# Tuning a minibinder against lysozyme

The target is a lysozyme from Hyphomicrobiales.

Target sequence: MTNTTSQKAISLIKTSEGCELRTYLCPAGIPTIGFGHTKTVTKDDVKRRKTITEAEAERLLKADLVEFEAGVRKLVKVPLNDDQFGAMVSFAYNLGIGALASSTLLKKINAKAPLAEIERSWLAWNKARVNGVLKPLAGLTKRRKAEFALFAGK

Starting minibinder: MSPDARGFVAHMVEMIRRIVEESDDPNEDVQFLLGIATKFAFPIYEAEEARAVVDELAALLRRRGIAREGVEQFVASEEFARLLARLSSQ

Predicted starting complex, target first:
């Protein structure tokens, strides 16, 4: 498989992750910049208010996506176009390669299941633990819907 | 407020306390931190709870005299108002 993440998928990921061009501490206290980039970002970068350009933020995002692209290529056993591939990269980037690897979604995709079944399995990944209870979050539902729309060519 | 929201408020207060102790421009850095929270943290709450989190944070910081002007400016800001409008329309 030689797919790359399509530009539509890159735009979806950028919109879903958001961009901050000044180094900050994320809510978990991790030094972060750009589209959620944390590798090699330090607390000293935060203290000195280091900034980058949007072009550099996109370069960092694309570099961060390489391992997720490789993971999706390994897991998917059916032909994909670059939009479908990129939609799965967005899913894996948000939720982890491990979550994709063990998912019913991946099984349905590899089985060439009807799009309605794939959609249901995709949209199910919209929950986070809030007060010890798994609850749907609107932001996750929106992202899953956008990813599936891209996958389905809509 | 839920226990997760109280924990988040406590975490925010500690981050702001460190900014006040260590920063050469605490008002700017507190406003930046609150903008980050608006973008990446507050949207996980319902509009009413997001408002309550910010109000609790502001009340705690006013009591301690920590970055009061920055917090009051943020509470009155269009940025925060737009967040609350988005959350109410979900």
């Amino acid at each position: 498989m030689t797919n790359t993440t399509s530009q539509k998928a890159i735009s979806l990921i950028k919109t879903s992750e958001g961009c901050e061009l000044r180094t900050y501490l994320c809510p978990a206290g991790i030094p972060t910049i750009g589209f959620g980039h944390t590798k090699t970002v330090t607390k000293d970068d935060v203290k000195r208010r280091k900034t980058i350009t949007e072009a550099e933020a996109e370069r960092l995002l694309k570099a961060d996506l390489v391992e997720f692209e490789a993971g999706v290529r390994k897991l998917v056993k059916v032909p994909l176009n670059d939009d479908q591939f990129g939609a799965m990269v967005s899913f894996a980037y948000n939720l982890g390669i491990g979550a994709l690897a063990s998912s019913t979604l991946l099984k349905k995709i590899n089985a060439k299941a009807p799009l309605a079944e794939i959609e249901r399995s995709w949209l199910a990944w919209n929950k986070a633990r809030v007060n010890g209870v798994l609850k749907p979050l609107a932001g996750l539902t929106k992202r899953r819907k956008a990813e599936f729309a891209l996958f389905a060519g809509k | 407020m839920s226990p997760d929201a109280r924990g988040f408020v406590a975490h925010m207060v500690e981050m702001i306390r460190r900014i006040v102790e260590e920063s050469d421009d605490p008002n700017e850095d507190v406003q930046f931190l609150l903008g980050i929270a608006t973008k990446f943290a507050f949207p996980i709450y319902e509009a009413e709870e997001a408002r309550a989190v910010v109000d609790e944070l502001a009340a705690l910081l006013r009591r301690r005299g920590i970055a009061r002007e920055g917090v009051e400016q943020f509470v009155a800001s269009e940025e925060f108002a737009r967040l609350l409008a988005r959350l109410s329309s979900q």

All structures and binding changes here are a computer model's predictions, not measurements.

## 1. His11→Leu + Phe40→Leu + Pro43→Glu

In the binder's first helix, His11 hydrogen-bonds to the backbone of target Pro27. In the second, Phe40 packs against target Glu20 and Tyr24, while Pro43 has no steady partner. If we introduce these mutations, we see tighter predicted binding. This variant becomes the parent, the best design so far and the base for further mutations.

The binder shifts: Leu40 meets target Pro27, Leu11 only grazes target Asn131, and binder Glu43 and Ile44 form backbone hydrogen bonds at the target's Ala138–Gly139. Binder Asp4 trades target Asn131 for a salt bridge to Lys135. Removing proline frees a backbone NH, which may help, but no mutation can be credited alone.

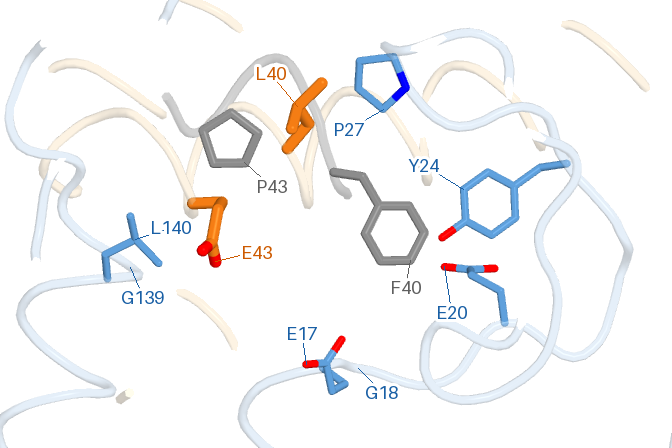
Phe40→Leu and Pro43→Glu near target Tyr24, Pro27 and Gly139, with old side chains gray, new ones orange and target residues blue. These views use one predicted model apiece and draw its polar contacts as dashes; a bond that most other predictions lack is treated as absent in the text.

## 2. Asp4→Leu + Leu40→Asn + Glu46→Pro

Asp4 pairs with target Lys135, Leu40 rests on target Pro27, and loop residue Glu46 brushes target Ala138. This form is predicted to perform far worse than the parent, which stays.

The model cannot place it reliably. Lost charge, lost hydrophobic packing and a stiffened loop are all possible causes.

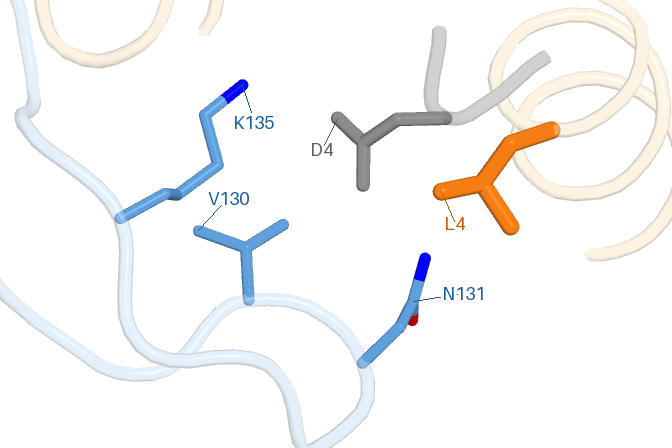
Asp4→Leu, overlaid on the parent's pose, near target Val130, Asn131 and Lys135.

## 3. Ser23→Glu + Ile36→Tyr + Tyr45→Asn

Ser23, between the helices, hydrogen-bonds to target Arg49. Ile36 lies against target Glu20 and Tyr24, and Tyr45 skims target Val130, Lys135 and Ala138. The computed outcome is a steep decline.

No dependable binding position emerges. Tyrosine may crowd Ile36's site, though either other mutation could be responsible.

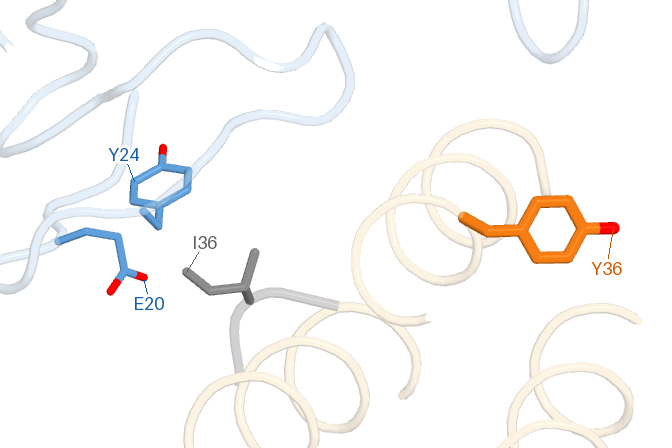
Ile36→Tyr, overlaid on the parent's pose, beside target Glu20 and Tyr24.

## 4. Asp25→Trp

Loop residue Asp25 makes only glancing contact with target Arg49. For this variant, predicted affinity is much lower than the parent's.

The complex becomes uncertain, which so faint a contact hardly explains. Aspartate may help shape the loop, or tryptophan may be too bulky.

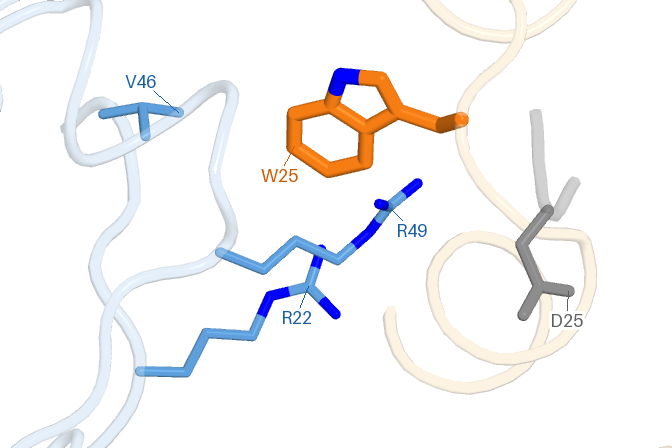
Asp25→Trp, overlaid on the parent's pose, near target Arg22, Val46 and Arg49.

## 5. Tyr45→Leu

Tyr45, just past the second helix, lightly touches target Val130, Lys135 and Ala138. If we put leucine here, we see much looser modelled binding.

Leu45 grazes only Ala138. Binder Glu43 stops packing on target Gly139, and binder Ile44 loses its backbone bond to Ala138, suggesting that the ring holds its neighbors in place.

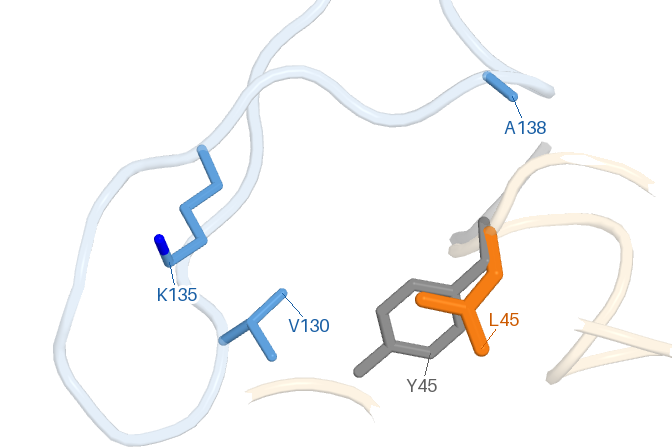
Tyr45→Leu near target Val130, Lys135 and Ala138.

## 6. Phe32→Tyr

Phe32, on the second helix, nestles against target Arg22 and Tyr24. The tyrosine form is predicted to perform far worse than the parent.

Tyr32 hydrogen-bonds to target Glu20 and the Arg22 backbone, but no longer packs on Tyr24. The new polar bonds apparently cannot replace that aromatic contact.

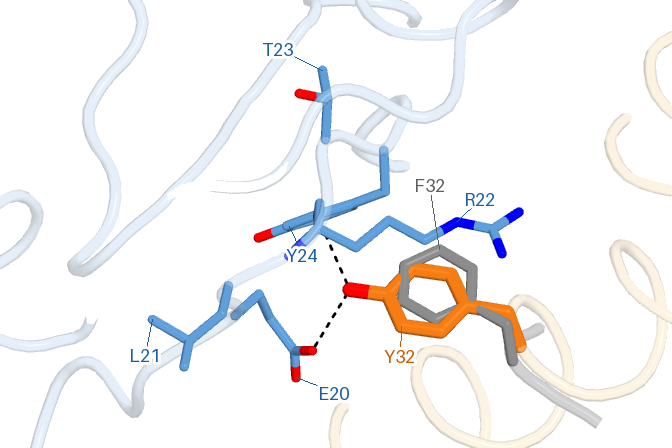
Phe32→Tyr beside target Glu20, Arg22 and Tyr24.

## 7. Glu46→Asp

Glu46 sits at the rim, just reaching target Ala138. Shortening it brings a decline in computed binding.

Asp46 keeps both the charge and the faint contact, so the interface offers no clear explanation.

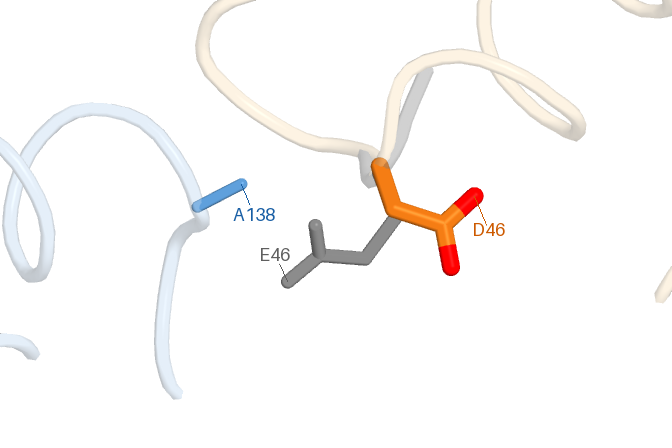
Glu46→Asp next to target Ala138.

## 8. Leu11→Val + Asp24→Leu + Glu46→His

Leu11 and Glu46 brush target Asn131 and Ala138, respectively, while loop residue Asp24 forms a salt bridge with target Arg49. This variant's predicted affinity is far below the parent's.

Val11 stays peripheral and His46 gains packing on Ala138, but Leu24 cannot pair with arginine. The missing salt bridge is a plausible, unisolated cause.

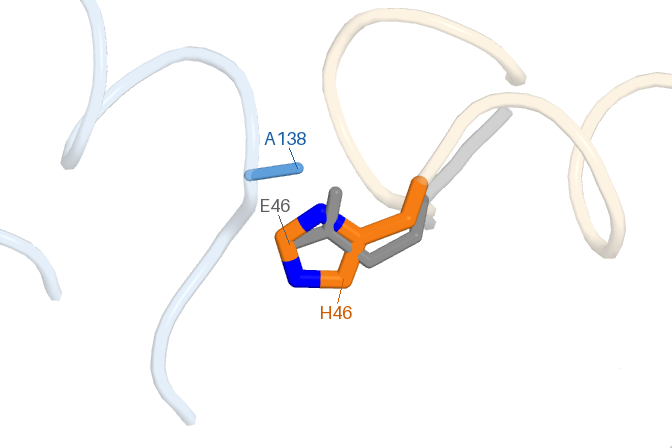
Glu46→His next to target Ala138.

## 9. Asp4→Phe + Asp24→Glu + Ile44→Tyr

Asp4 and Asp24 pair with target Lys135 and Arg49. Ile44 packs against target Val130 and Leu137. With all three replaced, we see much looser predicted binding.

Phe4 reaches Val130 and Leu137, while Tyr44 keeps Leu137 but loses Val130. Both salt bridges disappear, even though Glu24 is still acidic. Geometry seems to matter as well as charge.

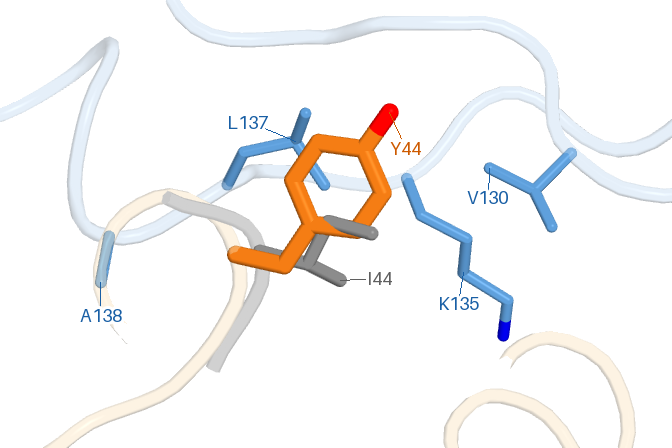
Ile44→Tyr among target Val130, Lys135, Leu137 and Ala138.

## 10. Phe8→Gly + Glu28→Phe + Phe42→Leu

Phe8 skims target Asn131, Phe42 skims target Ala138 and Gly139, and Glu28 forms a salt bridge with target Arg22. In the model, this form performs far worse than the parent.

It has no convincing docked arrangement. Besides the charge removed, glycine in a helix and two lost rings could unsettle the binder's fold.

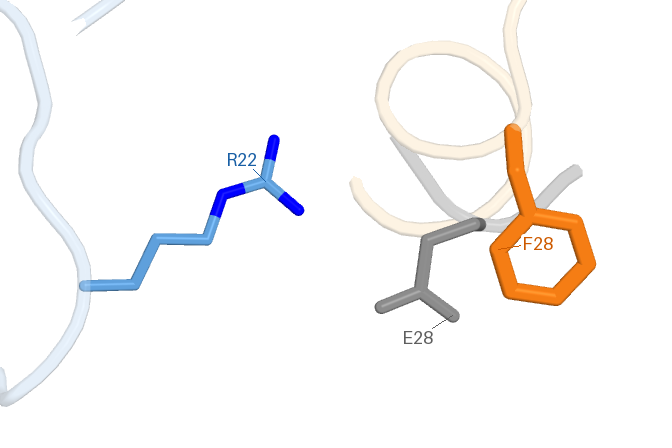
Glu28→Phe, overlaid on the parent's pose, beside target Arg22.

## 11. Lys39→Phe

Lys39, on the second helix, lies against target Glu20 and forms a salt bridge with it. The predicted outcome of this swap is a sharp decline.

The binder's placement becomes unreliable. A nonpolar ring cannot complement the carboxylate, so this charge pair probably helps anchor the helix.

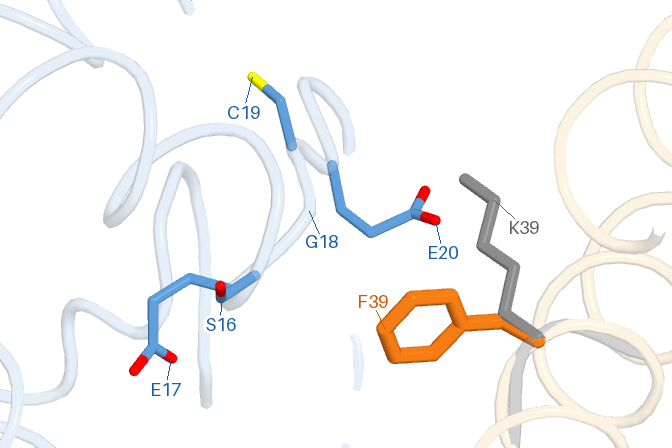
Lys39→Phe, overlaid on the parent's pose, near target Cys19 and Glu20.

## 12. Leu40→Tyr

Leu40 packs against target Pro27 alone. With tyrosine here, predicted affinity is higher, and this variant becomes the parent.

Tyr40 covers target Tyr24, Cys26 and Pro27 and hydrogen-bonds to Tyr24. Binder Phe8 and Met12 also settle onto Pro27. The ring likely fills this patch more fully, with a partner available for its hydroxyl.

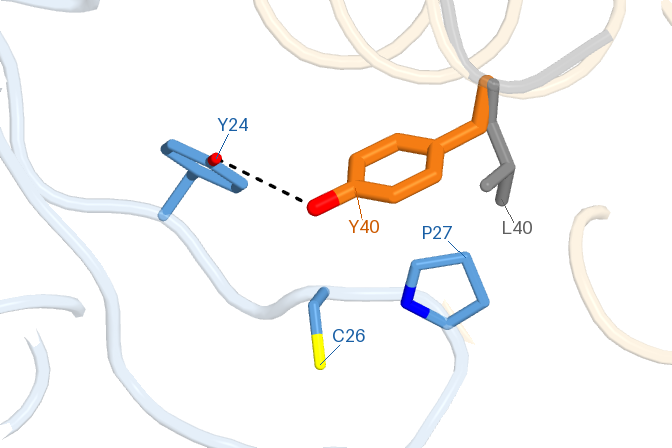
Leu40→Tyr against target Tyr24, Cys26 and Pro27.

## 13. Asp4→Tyr + Asp24→Asn + Glu46→Arg

Asp4 engages target Asn131 and Lys135, Asp24 pairs with target Arg49, and Glu46 grazes target Ala138. If we introduce these mutations, modelled binding loosens greatly.

Tyr4 packs on target Val133 and Lys135, while Asn24 and Arg46 make only faint contacts. Both salt bridges go, as does binder Glu43's backbone bond to Ala138. Again, added packing seems a poor trade for charge pairing, though the effects are entangled.

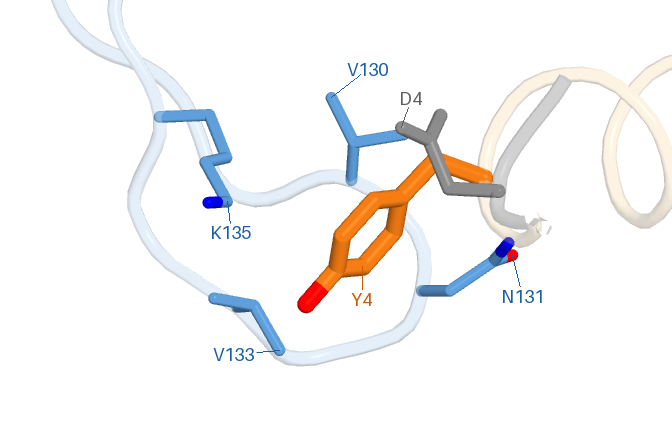
Asp4→Tyr near target Asn131, Val133 and Lys135.

## 14. Phe32→Leu

Phe32 still rests on target Arg22 and Tyr24. The leucine form is predicted to perform far worse than the parent.

Leu32 retains only Arg22, and binder Tyr40 loses its hydrogen bond to target Tyr24. Both replacements tried here give up packing on Tyr24, suggesting that phenylalanine's particular fit matters.

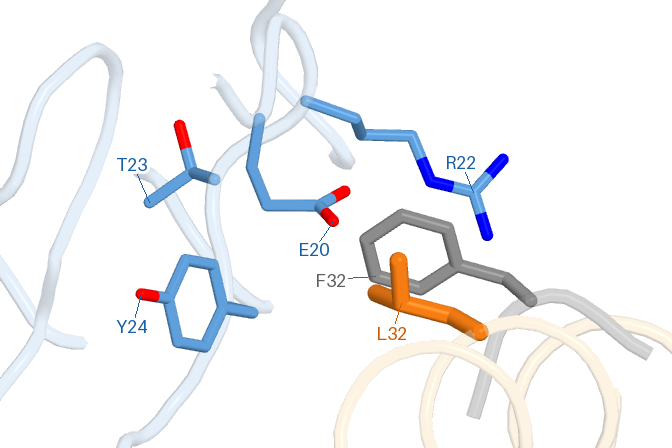
Phe32→Leu beside target Arg22 and Tyr24.

## 15. Leu11→Ser + Asp25→Asn + Asp29→Glu

Leu11 and Asp25 lightly touch target Pro27 and Arg49, respectively. Asp29, early in the second helix, pairs with target Arg22 and Arg49. The computed result is a decline.

Ser11 hydrogen-bonds to target Asn131 and Glu29 keeps its salt bridges, but Asn25 loses contact and binder Asp24 lets go of Arg49. Disturbing this acidic cluster may be the cost.

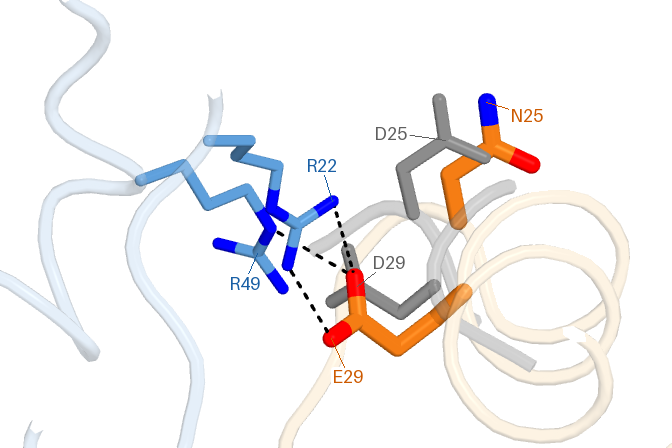
Asp29→Glu and Asp25→Asn near target Arg22 and Arg49.

## 16. Ile44→Asp

Ile44 ends the second helix, packing on target Val130 and Leu137 and bonding to Ala138 through its backbone. With aspartate, predicted affinity is lower.

Asp44 merely brushes Leu137 and Ala138, and binder Glu43 also loses its backbone bond to Ala138. A short, charged side chain likely suits this hydrophobic patch poorly.

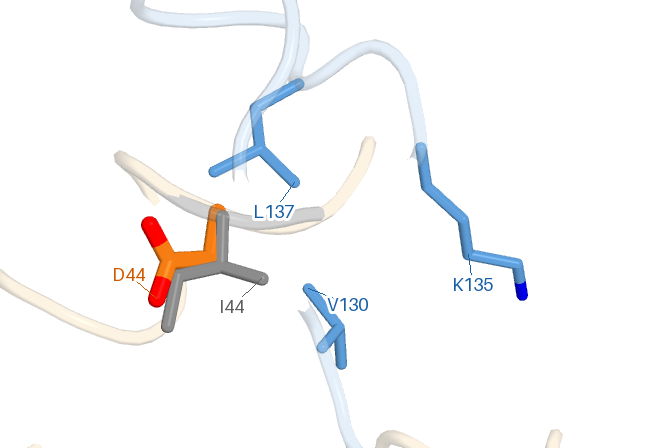
Ile44→Asp near target Val130, Lys135 and Leu137.

## 17. Leu11→His

Leu11 only just reaches target Pro27. If we restore the starting histidine, we see tighter predicted binding, and the mutation is kept.

His11 regains its hydrogen bond to the Pro27 backbone, which leucine's side chain cannot make. That apparently outweighs binder Lys39's lost packing on target Glu20, where the salt bridge survives. It also hints that the first variant gained despite His11→Leu.

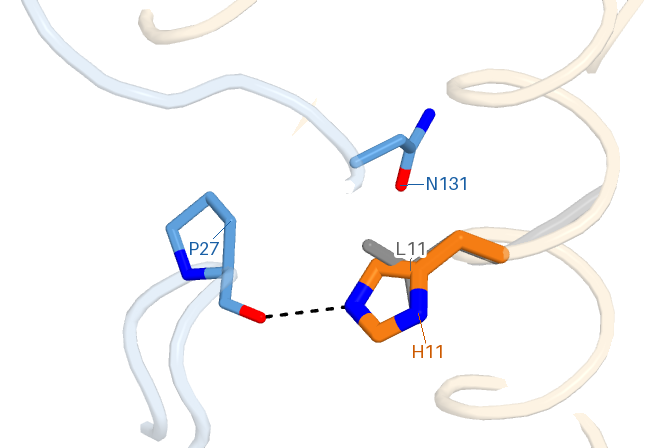
Leu11→His near target Pro27 and Asn131.

## What this target wants

The last variant is the best overall. It differs from the start only by Phe40→Tyr + Pro43→Glu, yet is predicted to bind far better, with a confidently modelled interface.

Final sequence: MSPDARGFVAHMVEMIRRIVEESDDPNEDVQFLLGIATKYAFEIYEAEEARAVVDELAALLRRRGIAREGVEQFVASEEFARLLARLSSQ

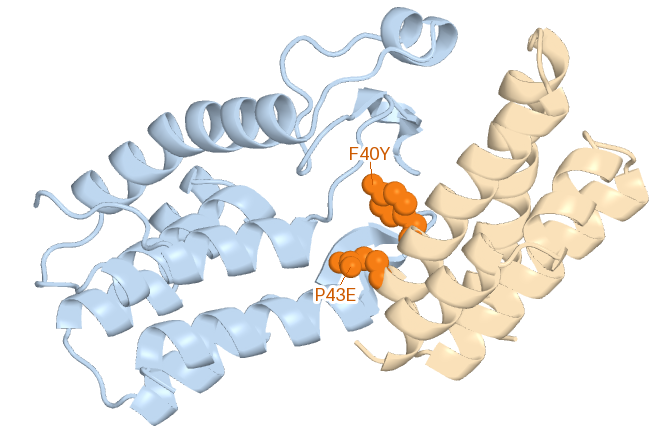
The final complex, with the target pale blue, the binder pale orange and the changed side chains as orange spheres.

The predictions favor close packing around the target's Tyr24–Pro27 strand: phenylalanine at binder position 32, tyrosine at 40 and histidine at 11, supported by Phe8, Met12, Met15 and Ile36. At the target's Leu137–Gly139, they favor backbone bonds from binder positions 43 and 44, with hydrophobic Ile44 and neighboring Tyr45 retained.

They also favor complementary charges: binder Lys39 for target Glu20, binder Asp24 and Asp29 for the target's Arg22/Arg49 patch, and binder Asp4 for target Lys135. The evidence for those aspartates comes only from combined mutations.

In these predictions, the things to avoid are trading charge pairs for hydrophobic bulk, placing an acid at 44, and giving up Phe32's packing for extra hydrogen bonds. Even lightly contacting residues deserve caution, since single mutations at binder Asp25, Tyr45 and Glu46 each weaken computed binding.